# Side-chain recognition between a minibinder and a DUF1871 protein

The target was a DUF1871 domain-containing protein from Pseudomonadota.

Target sequence: MEENIKLIESLYKRISVILLNEWDPIGVQDFPEAFDEYDSYVAPLYKMLIDKKPLLDIFEYLVWAESEHMGLSTVDRQHTHLVAQKLKDLSG

Starting binder sequence: PSLEERQRRAREALREVLEAAIAEGTVEMAAATTPEAKAAVGRLFGRYTDAIAQRIDEVKALGDTGPELWQLFRDFLRLRRRHRASQ

A model of the two together, with the target as the first chain:
Amino acid sequence: MEENIKLIESLYKRISVILLNEWDPIGVQDFPEAFDEYDSYVAPLYKMLIDKKPLLDIFEYLVWAESEHMGLSTVDRQHTHLVAQKLKDLSG
Amino acid sequence: PSLEERQRRAREALREVLEAAIAEGTVEMAAATTPEAKAAVGRLFGRYTDAIAQRIDEVKALGDTGPELWQLFRDFLRLRRRHRASQ
């Protein structure tokens, strides 16, 4: 039980770090008061990784988050694809 | 212009867009009573988020942020979250 909780927390943390340090489409990583901005995306991504969703699903979710949820007018799809790959790689 | 002046201009540009976003967002959010008006507020927040992201890129390129900008950015993000929660 404790070991499973640690494993879940470790994967959640690794997703969170990638979102803040690699994805960061708004640019909050230099603003400590905003470090929680992407926290709402962590659980859906964790579930996609656990469910072994393909790279395309992760990529499309990130694009939706940038364009529809955040409202960004321009999505750097090549960068977002690289981030999706890094997230996918966490599932081994 | 000097590095110091470019840093100051970039910080001022970010502050101006953050202050405008909070001021206009607050007014338009309070005035929006129909679904169409609320959707327009959502698009307004999206446009400001986009403009803020561009200004953050400029500030980051010059390596200078500060607590006042951190607080304003938090205030904007909280305002946008309140709007989403009201949908």
């Amino acid at each position: 039980m404790e070991e499973n909780i640690k494993l879940i927390e470790s994967l959640y943390k690794r997703i969170s770090v990638i979102l803040l340090n690699e994805w960061d489409p708004i640019g909050v990583q230099d603003f400590p008061e905003a470090f929680d901005e992407y926290d709402s995306y962590v659980a859906p991504l964790y579930k996609m990784l656990i469910d072994k969703k393909p790279l395309l699903d992760i990529f499309e979710y990130l694009v939706w988050a940038e364009s529809e949820h955040m409202g960004l007018s321009t999505v750097d799809r090549q960068h977002t694809h690289l981030v999706a790959q890094k997230l996918k790689d966490l599932s081994g | 212009p000097s590095l110091e002046e470019r840093q100051r201009r970039a910080r001022e540009a970010l502050r101006e867009v953050l202050e405008a976003a909070i001021a206009e967002g607050t007014v338009e959010m309070a005035a929006a009573t129909t679904p169409e008006a609320k959707a327009a507020v959502g698009r307004l927040f999206g446009r400001y988020t986009d403009a803020i992201a561009q200004r953050i890129d400029e500030v980051k390129a010059l390596g200078d942020t500060g607590p006042e900008l951190w607080q304003l950015f938090r205030d904007f993000l909280r305002l946008r979250r309140r709007h989403r929660a009201s949908q």

All structures and binding effects described here were computed, not measured.

## Trial 1. Thr65 to Leu

With Thr65 to Leu, the binder's predicted grip on the target loosened. Position 65 lay in a binder loop. Neither the variant nor the starting design, which served as the first template, could be placed reliably on the target, so contacts could not explain the loss.

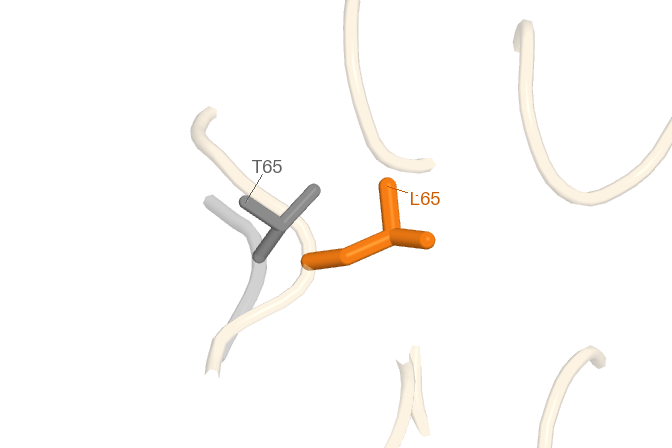
Thr65 to Leu, with the old binder overlaid on the new pose, the old side chain gray and the new one orange; target residues, otherwise blue, are too distant to appear. Dashes in these pictures mark polar contacts in a single prediction; the text counts only contacts that most of the models share.

## Trial 2. Gly46 to Glu and Leu77 to Gln

In this binder, Gly46 to Glu with Leu77 to Gln reduced predicted binding. The mutations put an acid on helix 2 and a neutral amide on helix 3. The binding mode remained uncertain, as did the cause of the decline.

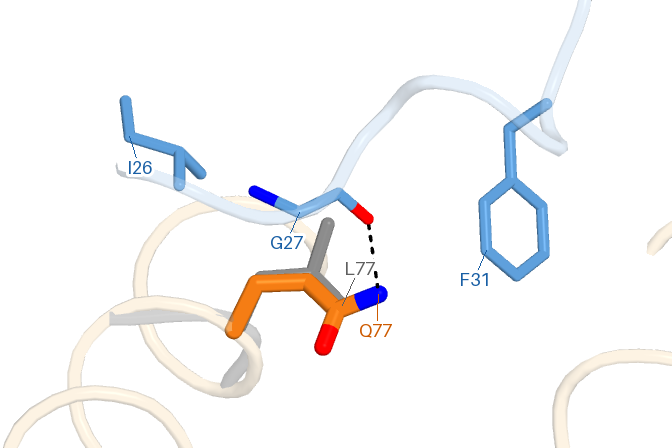
Leu77 to Gln near target Ile26, Gly27 and Phe31, with the old binder overlaid on the new pose.

## Trial 3. Leu77 to Pro

Grafting Leu77 to Pro onto the template weakened its modelled grip. Proline lacks a backbone amide hydrogen and may have disturbed helix 3, although there was no dependable complex to inspect.

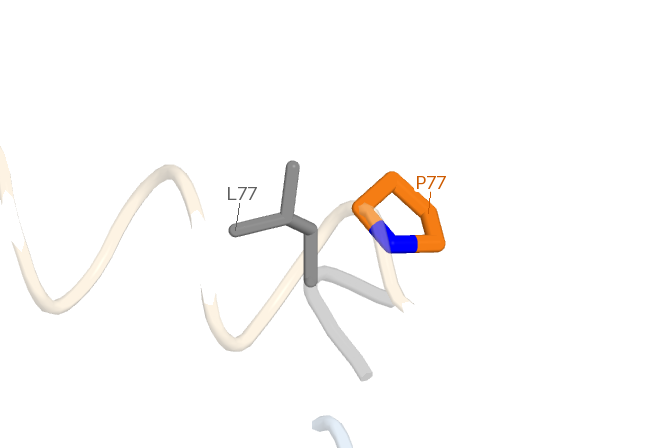
Leu77 to Pro, with the old binder overlaid on the new pose and no target residue in range.

## Trial 4. Leu77 to Arg

When Leu77 was changed to Arg, predicted binding rose sharply. A well-defined complex appeared, in which Arg77 formed salt bridges with target Asp36 and Glu37, hydrogen-bonded to the backbone of Glu33 and rested against Ala34 and Glu37. A long, positively charged side chain appeared well matched to this acidic patch. The variant became the template.

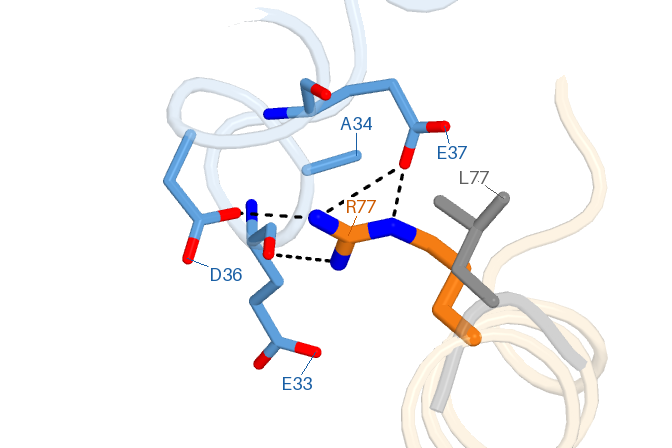
Leu77 to Arg beside target Glu33, Ala34, Asp36 and Glu37.

## Trial 5. Phe73 to Leu and Arg84 to Ser

As for Phe73 to Leu with Arg84 to Ser, computed binding became much worse. On helix 3 of the template, Phe73 had lain against target Val28 and Ala34, while Arg84 had touched target His69 and hydrogen-bonded to its backbone. With both side chains made smaller, the binder had no settled placement, and the two effects could not be separated.

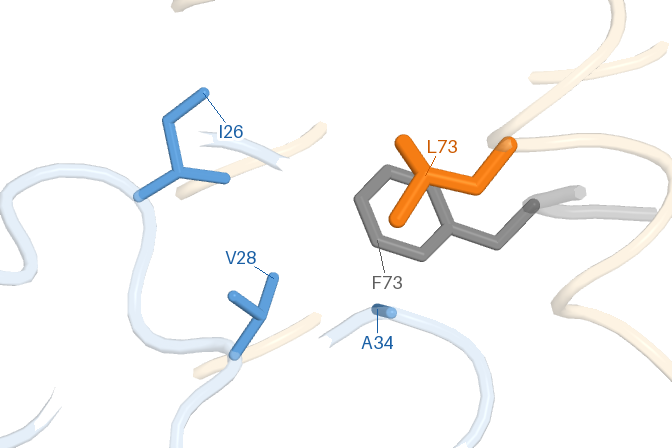
Phe73 to Leu with target Ile26, Val28 and Ala34.

## Trial 6. Gly46 to His and Arg77 to Leu

Gly46 to His with Arg77 to Leu seemed to hurt predicted binding severely. The complex became ill-defined. Leucine could not keep the salt bridges to target Asp36 and Glu37, and histidine added bulk where Gly46 had grazed target Met70 and Gly71. Lost charge, crowding or both may have been responsible.

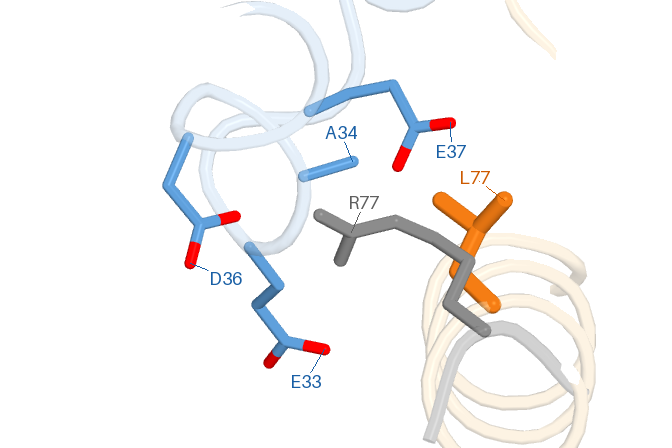
Arg77 to Leu beside target Glu33, Ala34, Asp36 and Glu37.

## Trial 7. Trp70 to Gly and Arg80 to Phe

The modelled grip of the variant carrying Trp70 to Gly and Arg80 to Phe loosened greatly. On helix 3, Trp70 had covered target Phe31, Pro32 and Glu33, whereas glycine only brushed Phe31 and Glu33. Arg80 had hydrogen-bonded to the backbone of target His69 and Met70, which a phenyl ring could not do. Binder Arg74 also lost its salt bridge to target Glu33. Neither mutation could be blamed alone.

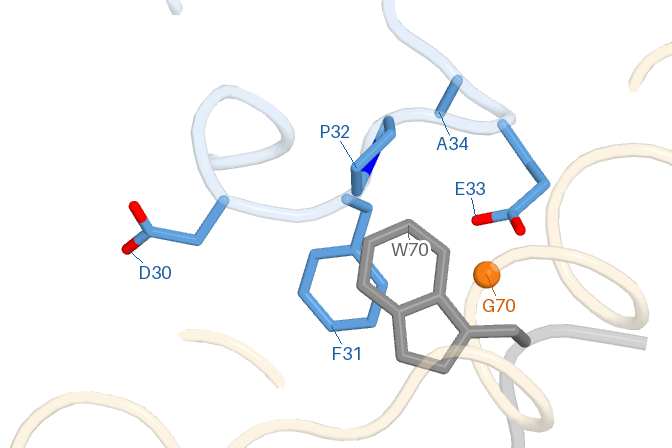
Trp70 to Gly with target Asp30 through Ala34.

## Trial 8. Arg84 to His

Arg84 to His strongly reduced predicted binding. Histidine still lay against target His69 but no longer bonded to its backbone. Elsewhere, binder Lys60 lost its salt bridge to target Asp30, and binder Arg77 its contact with target Ala34. This single mutation suggested that arginine's reach to the backbone helped seat the binder as a whole.

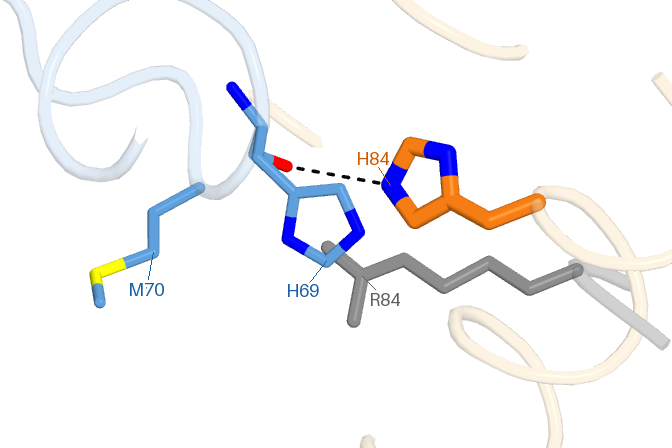
Arg84 to His beside target His69 and Met70.

## Trial 9. Arg74 to Lys and Arg84 to Ala

Introducing Arg74 to Lys and Arg84 to Ala into the template greatly weakened its computed grip. Position 74, on helix 3, exchanged a salt bridge with target Glu33 for a hydrogen bond to that residue's backbone, and Ala84 made no lasting contact. The outcome agreed with a need for Arg84, although the lysine may have contributed.

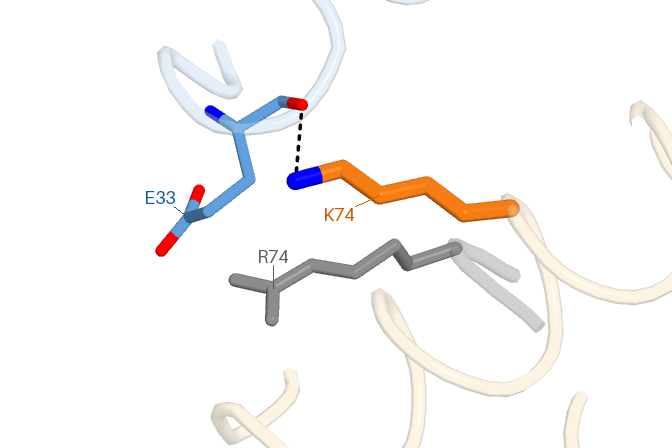
Arg74 to Lys beside target Glu33.

## Trial 10. Arg77 to Leu and Arg84 to Leu

With Arg77 to Leu and Arg84 to Leu, predicted binding fell steeply. Leu77 kept only packing against target Glu37, and Leu84 scarcely reached target His69. Binder Arg81 formed a salt bridge with target Asp36, but this apparently could not make up for the polar bonds lost at both sites.

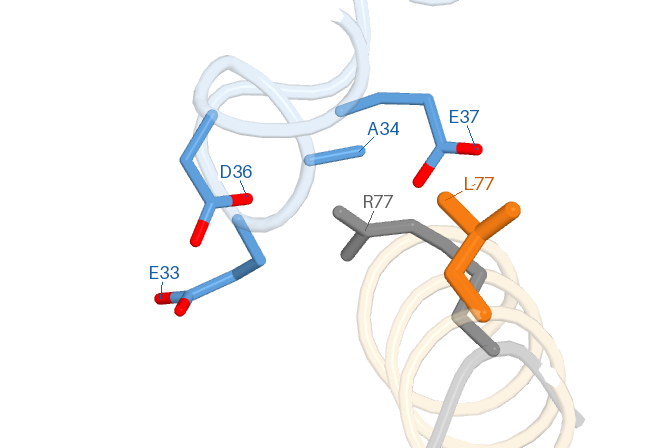
Arg77 to Leu with target Glu33, Ala34, Asp36 and Glu37.

## Trial 11. Trp70 to Phe and Arg77 to Met

In the case of Trp70 to Phe with Arg77 to Met, modelled binding became far worse. Phe70 lay along target Asp30 through Glu33, and Met77 met target Ile26 and Glu37. Losing the charge at 77 was a plausible cause, yet binder Arg81 took up salt bridges with target Asp36 and Glu37, so the contacts explained the decline only partly.

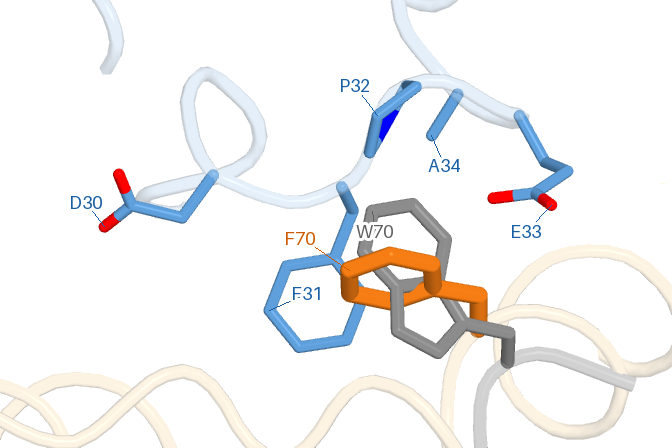
Trp70 to Phe with target Asp30 through Ala34.

## Trial 12. Lys60 to Ser and Trp70 to Lys

Lys60 to Ser with Trp70 to Lys appeared very harmful to predicted binding. From helix 2, Lys60 had paired with target Asp30 and hydrogen-bonded to the backbone of Gly27. The short, neutral serine merely skimmed Asp30. Lys70 retained only target Phe31 among the tryptophan's partners. Either loss could have mattered.

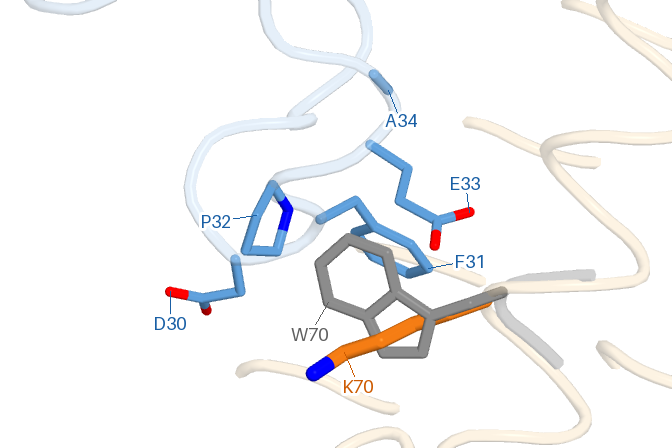
Trp70 to Lys with target Asp30 through Ala34.

## Trial 13. Asp57 to Arg and Phe73 to Leu

With Asp57 to Arg and Phe73 to Leu, the predicted grip tightened. Asp57, on helix 2, had made no persistent contact, and arginine only grazed target Pro25. Position 73 shifted from target Val28 and Ala34 to Phe31, while binder Lys60 gained a salt bridge with target Asp24. Charge reversal near an acidic loop may have helped, as may the repacking. Both mutations entered the template.

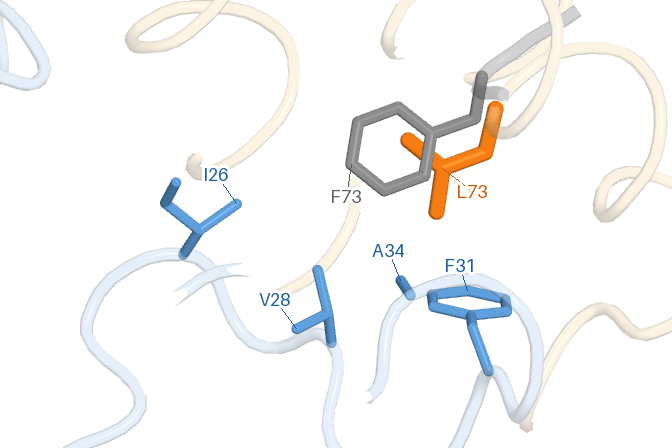
Phe73 to Leu among target Ile26, Val28, Phe31 and Ala34.

## Trial 14. Arg57 to Tyr and Arg77 to Glu

In this binder, Arg57 to Tyr with Arg77 to Glu greatly reduced computed binding. No reliable complex emerged. Both mutations removed positive charge, and glutamate at 77 would probably have been repelled by target Asp36 and Glu37, the arginine's former partners.

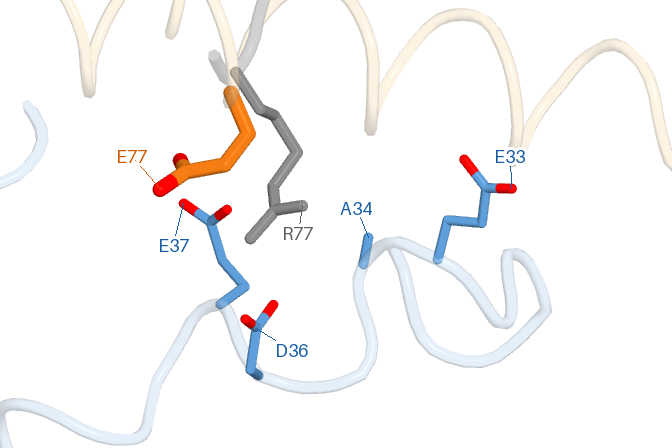
Arg77 to Glu, with the variant overlaid on the earlier pose beside target Glu33, Ala34, Asp36 and Glu37.

## Trial 15. Lys60 to Arg and Arg77 to Leu

Grafting Lys60 to Arg and Arg77 to Leu onto the template left its predicted grip about the same. Arg60 kept the bonds to target Gly27 and Asp30 but not Asp24, and Leu77 simply rested on target Glu37. Binder Arg78 and Arg81 paired with target Asp36, perhaps compensating for the missing charge. Arg77 was thus replaceable in this setting, but the template was retained.

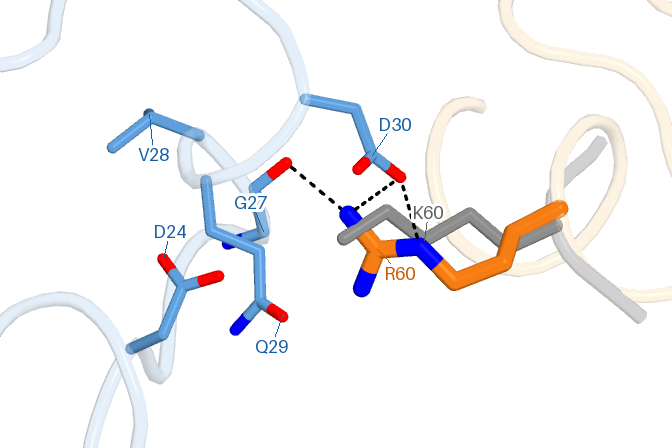
Lys60 to Arg with target Asp24 and Gly27 through Asp30.

## Trial 16. Gly66 to Ala and Trp70 to Gly

When Gly66 to Ala and Trp70 to Gly were made together, predicted binding went up. Ala66, in the binder loop, lightly touched target Phe31, and Gly70 only brushed Phe31 and Glu33 where tryptophan had covered Phe31 and Pro32. Binder Leu73 gained contact with target Ala34, while binder Arg74 lost its salt bridge to target Glu33.

These contacts did not readily explain the gain. The indole was dispensable here, hinting that Arg80 to Phe had been costly in trial 7, though the templates differed. Both mutations were carried forward.

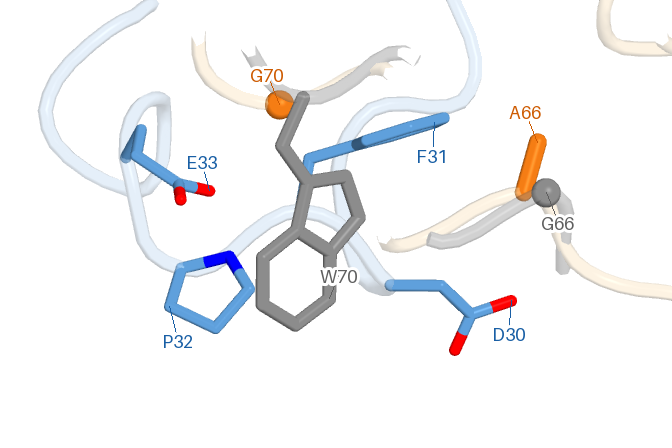
Trp70 to Gly and Gly66 to Ala with target Asp30 through Glu33.

## Trial 17. Asp50 to Leu and Leu73 to Ile

For Asp50 to Leu with Leu73 to Ile, modelled binding became much worse. The binder's placement was no longer certain. Asp50, on helix 2, had lain against target Leu72 and Ser73 and hydrogen-bonded to the serine's side chain and backbone, bonds unavailable to a leucine side chain. The β-branched Ile73 may also have fitted poorly against target Phe31 and Ala34.

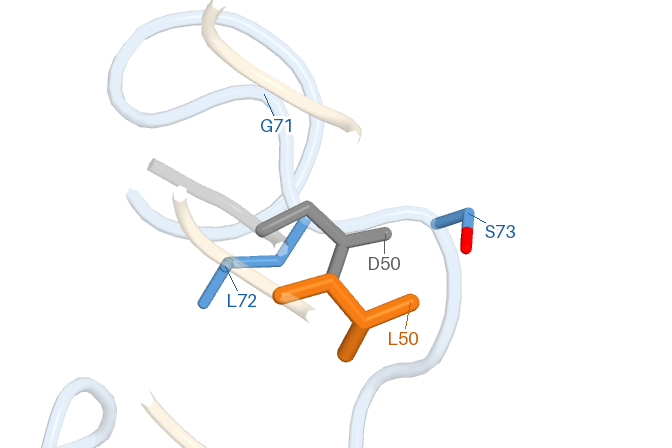
Asp50 to Leu beside target Gly71, Leu72 and Ser73.

## Trial 18. Gly46 to Leu and Ile56 to Gln

Gly46 to Leu with Ile56 to Gln seemed to damage predicted binding badly. Again no dependable complex formed. On helix 2, Ile56 had offered a nonpolar surface to target Gly27 and Phe31, for which glutamine was probably a poor substitute. Leu46 may also have crowded target Met70 and Gly71.

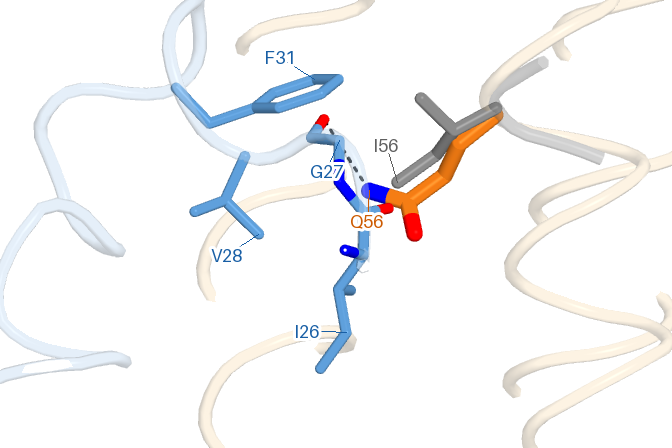
Ile56 to Gln with target Ile26, Gly27, Val28 and Phe31.

## Trial 19. Thr49 to Leu and Leu73 to Met

The computed grip of the variant bearing Thr49 to Leu and Leu73 to Met loosened. Position 49, on helix 2, extended its packing from target Ile26 to include Met70 and Leu72. Met73 kept target Phe31 but traded Ala34 for Glu33. Binder Arg77 meanwhile lost its backbone hydrogen bond to target Glu33 and its contact with Ala34, suggesting that the added packing came at the expense of the fit along helix 3.

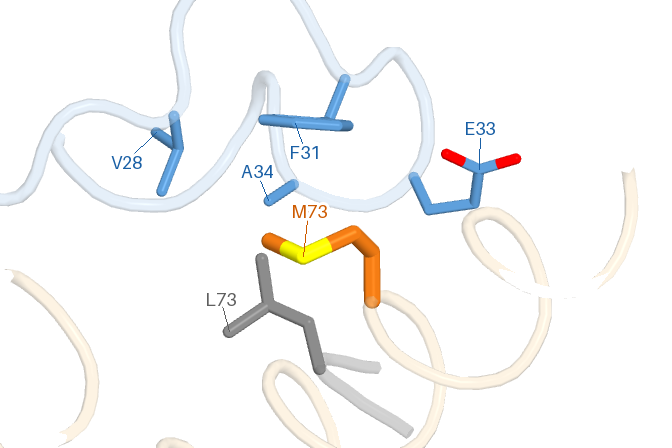
Leu73 to Met among target Val28, Phe31, Glu33 and Ala34.

## What the target asked of a binder

The best design was the template from trial 16, which combined Asp57 to Arg, Gly66 to Ala, Trp70 to Gly, Phe73 to Leu and Leu77 to Arg. Its interface was modelled with confidence, and its predicted binding far exceeded that of the start.

Final sequence: PSLEERQRRAREALREVLEAAIAEGTVEMAAATTPEAKAAVGRLFGRYTDAIAQRIREVKALGDTAPELGQLLRDFRRLRRRHRASQ

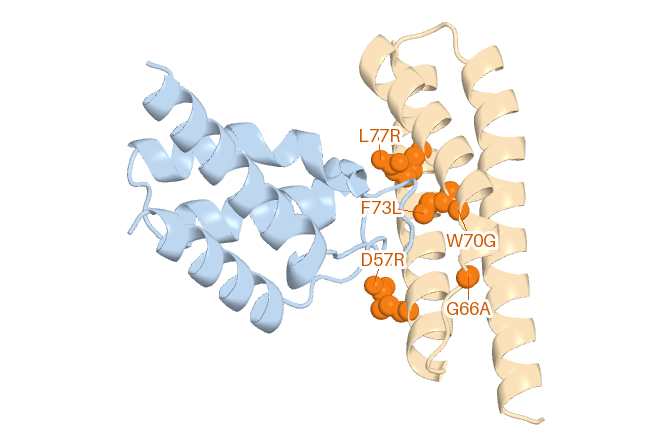
The final complex, with the target pale blue, the binder pale orange and the side chains that differ from the start as orange spheres.

The predictions favored long, positively charged side chains facing the target's acids and exposed backbone. Single mutations supported Arg77, against target Asp36 and Glu37, and Arg84, reaching the backbone of target His69. In the final model, binder Lys60 also paired with target Asp24, and binder Arg80 with target Glu37, while binder Asp50 hydrogen-bonded to target Ser73.

Modestly sized side chains supplied much of the packing: binder Thr49 and Ala53 against target Ile26, and binder Ile56 and Leu73 against target Phe31. A large aromatic residue at binder position 70 was unnecessary in the final setting.

The predictions disfavored shortening Arg84 and, with one context-dependent exception, removing the positive charge at 77. On the weaker evidence of paired mutations, they also argued against bulk at binder position 46, a polar residue at 56, and loss of the charged, hydrogen-bonding side chains at 50, 60 and 80.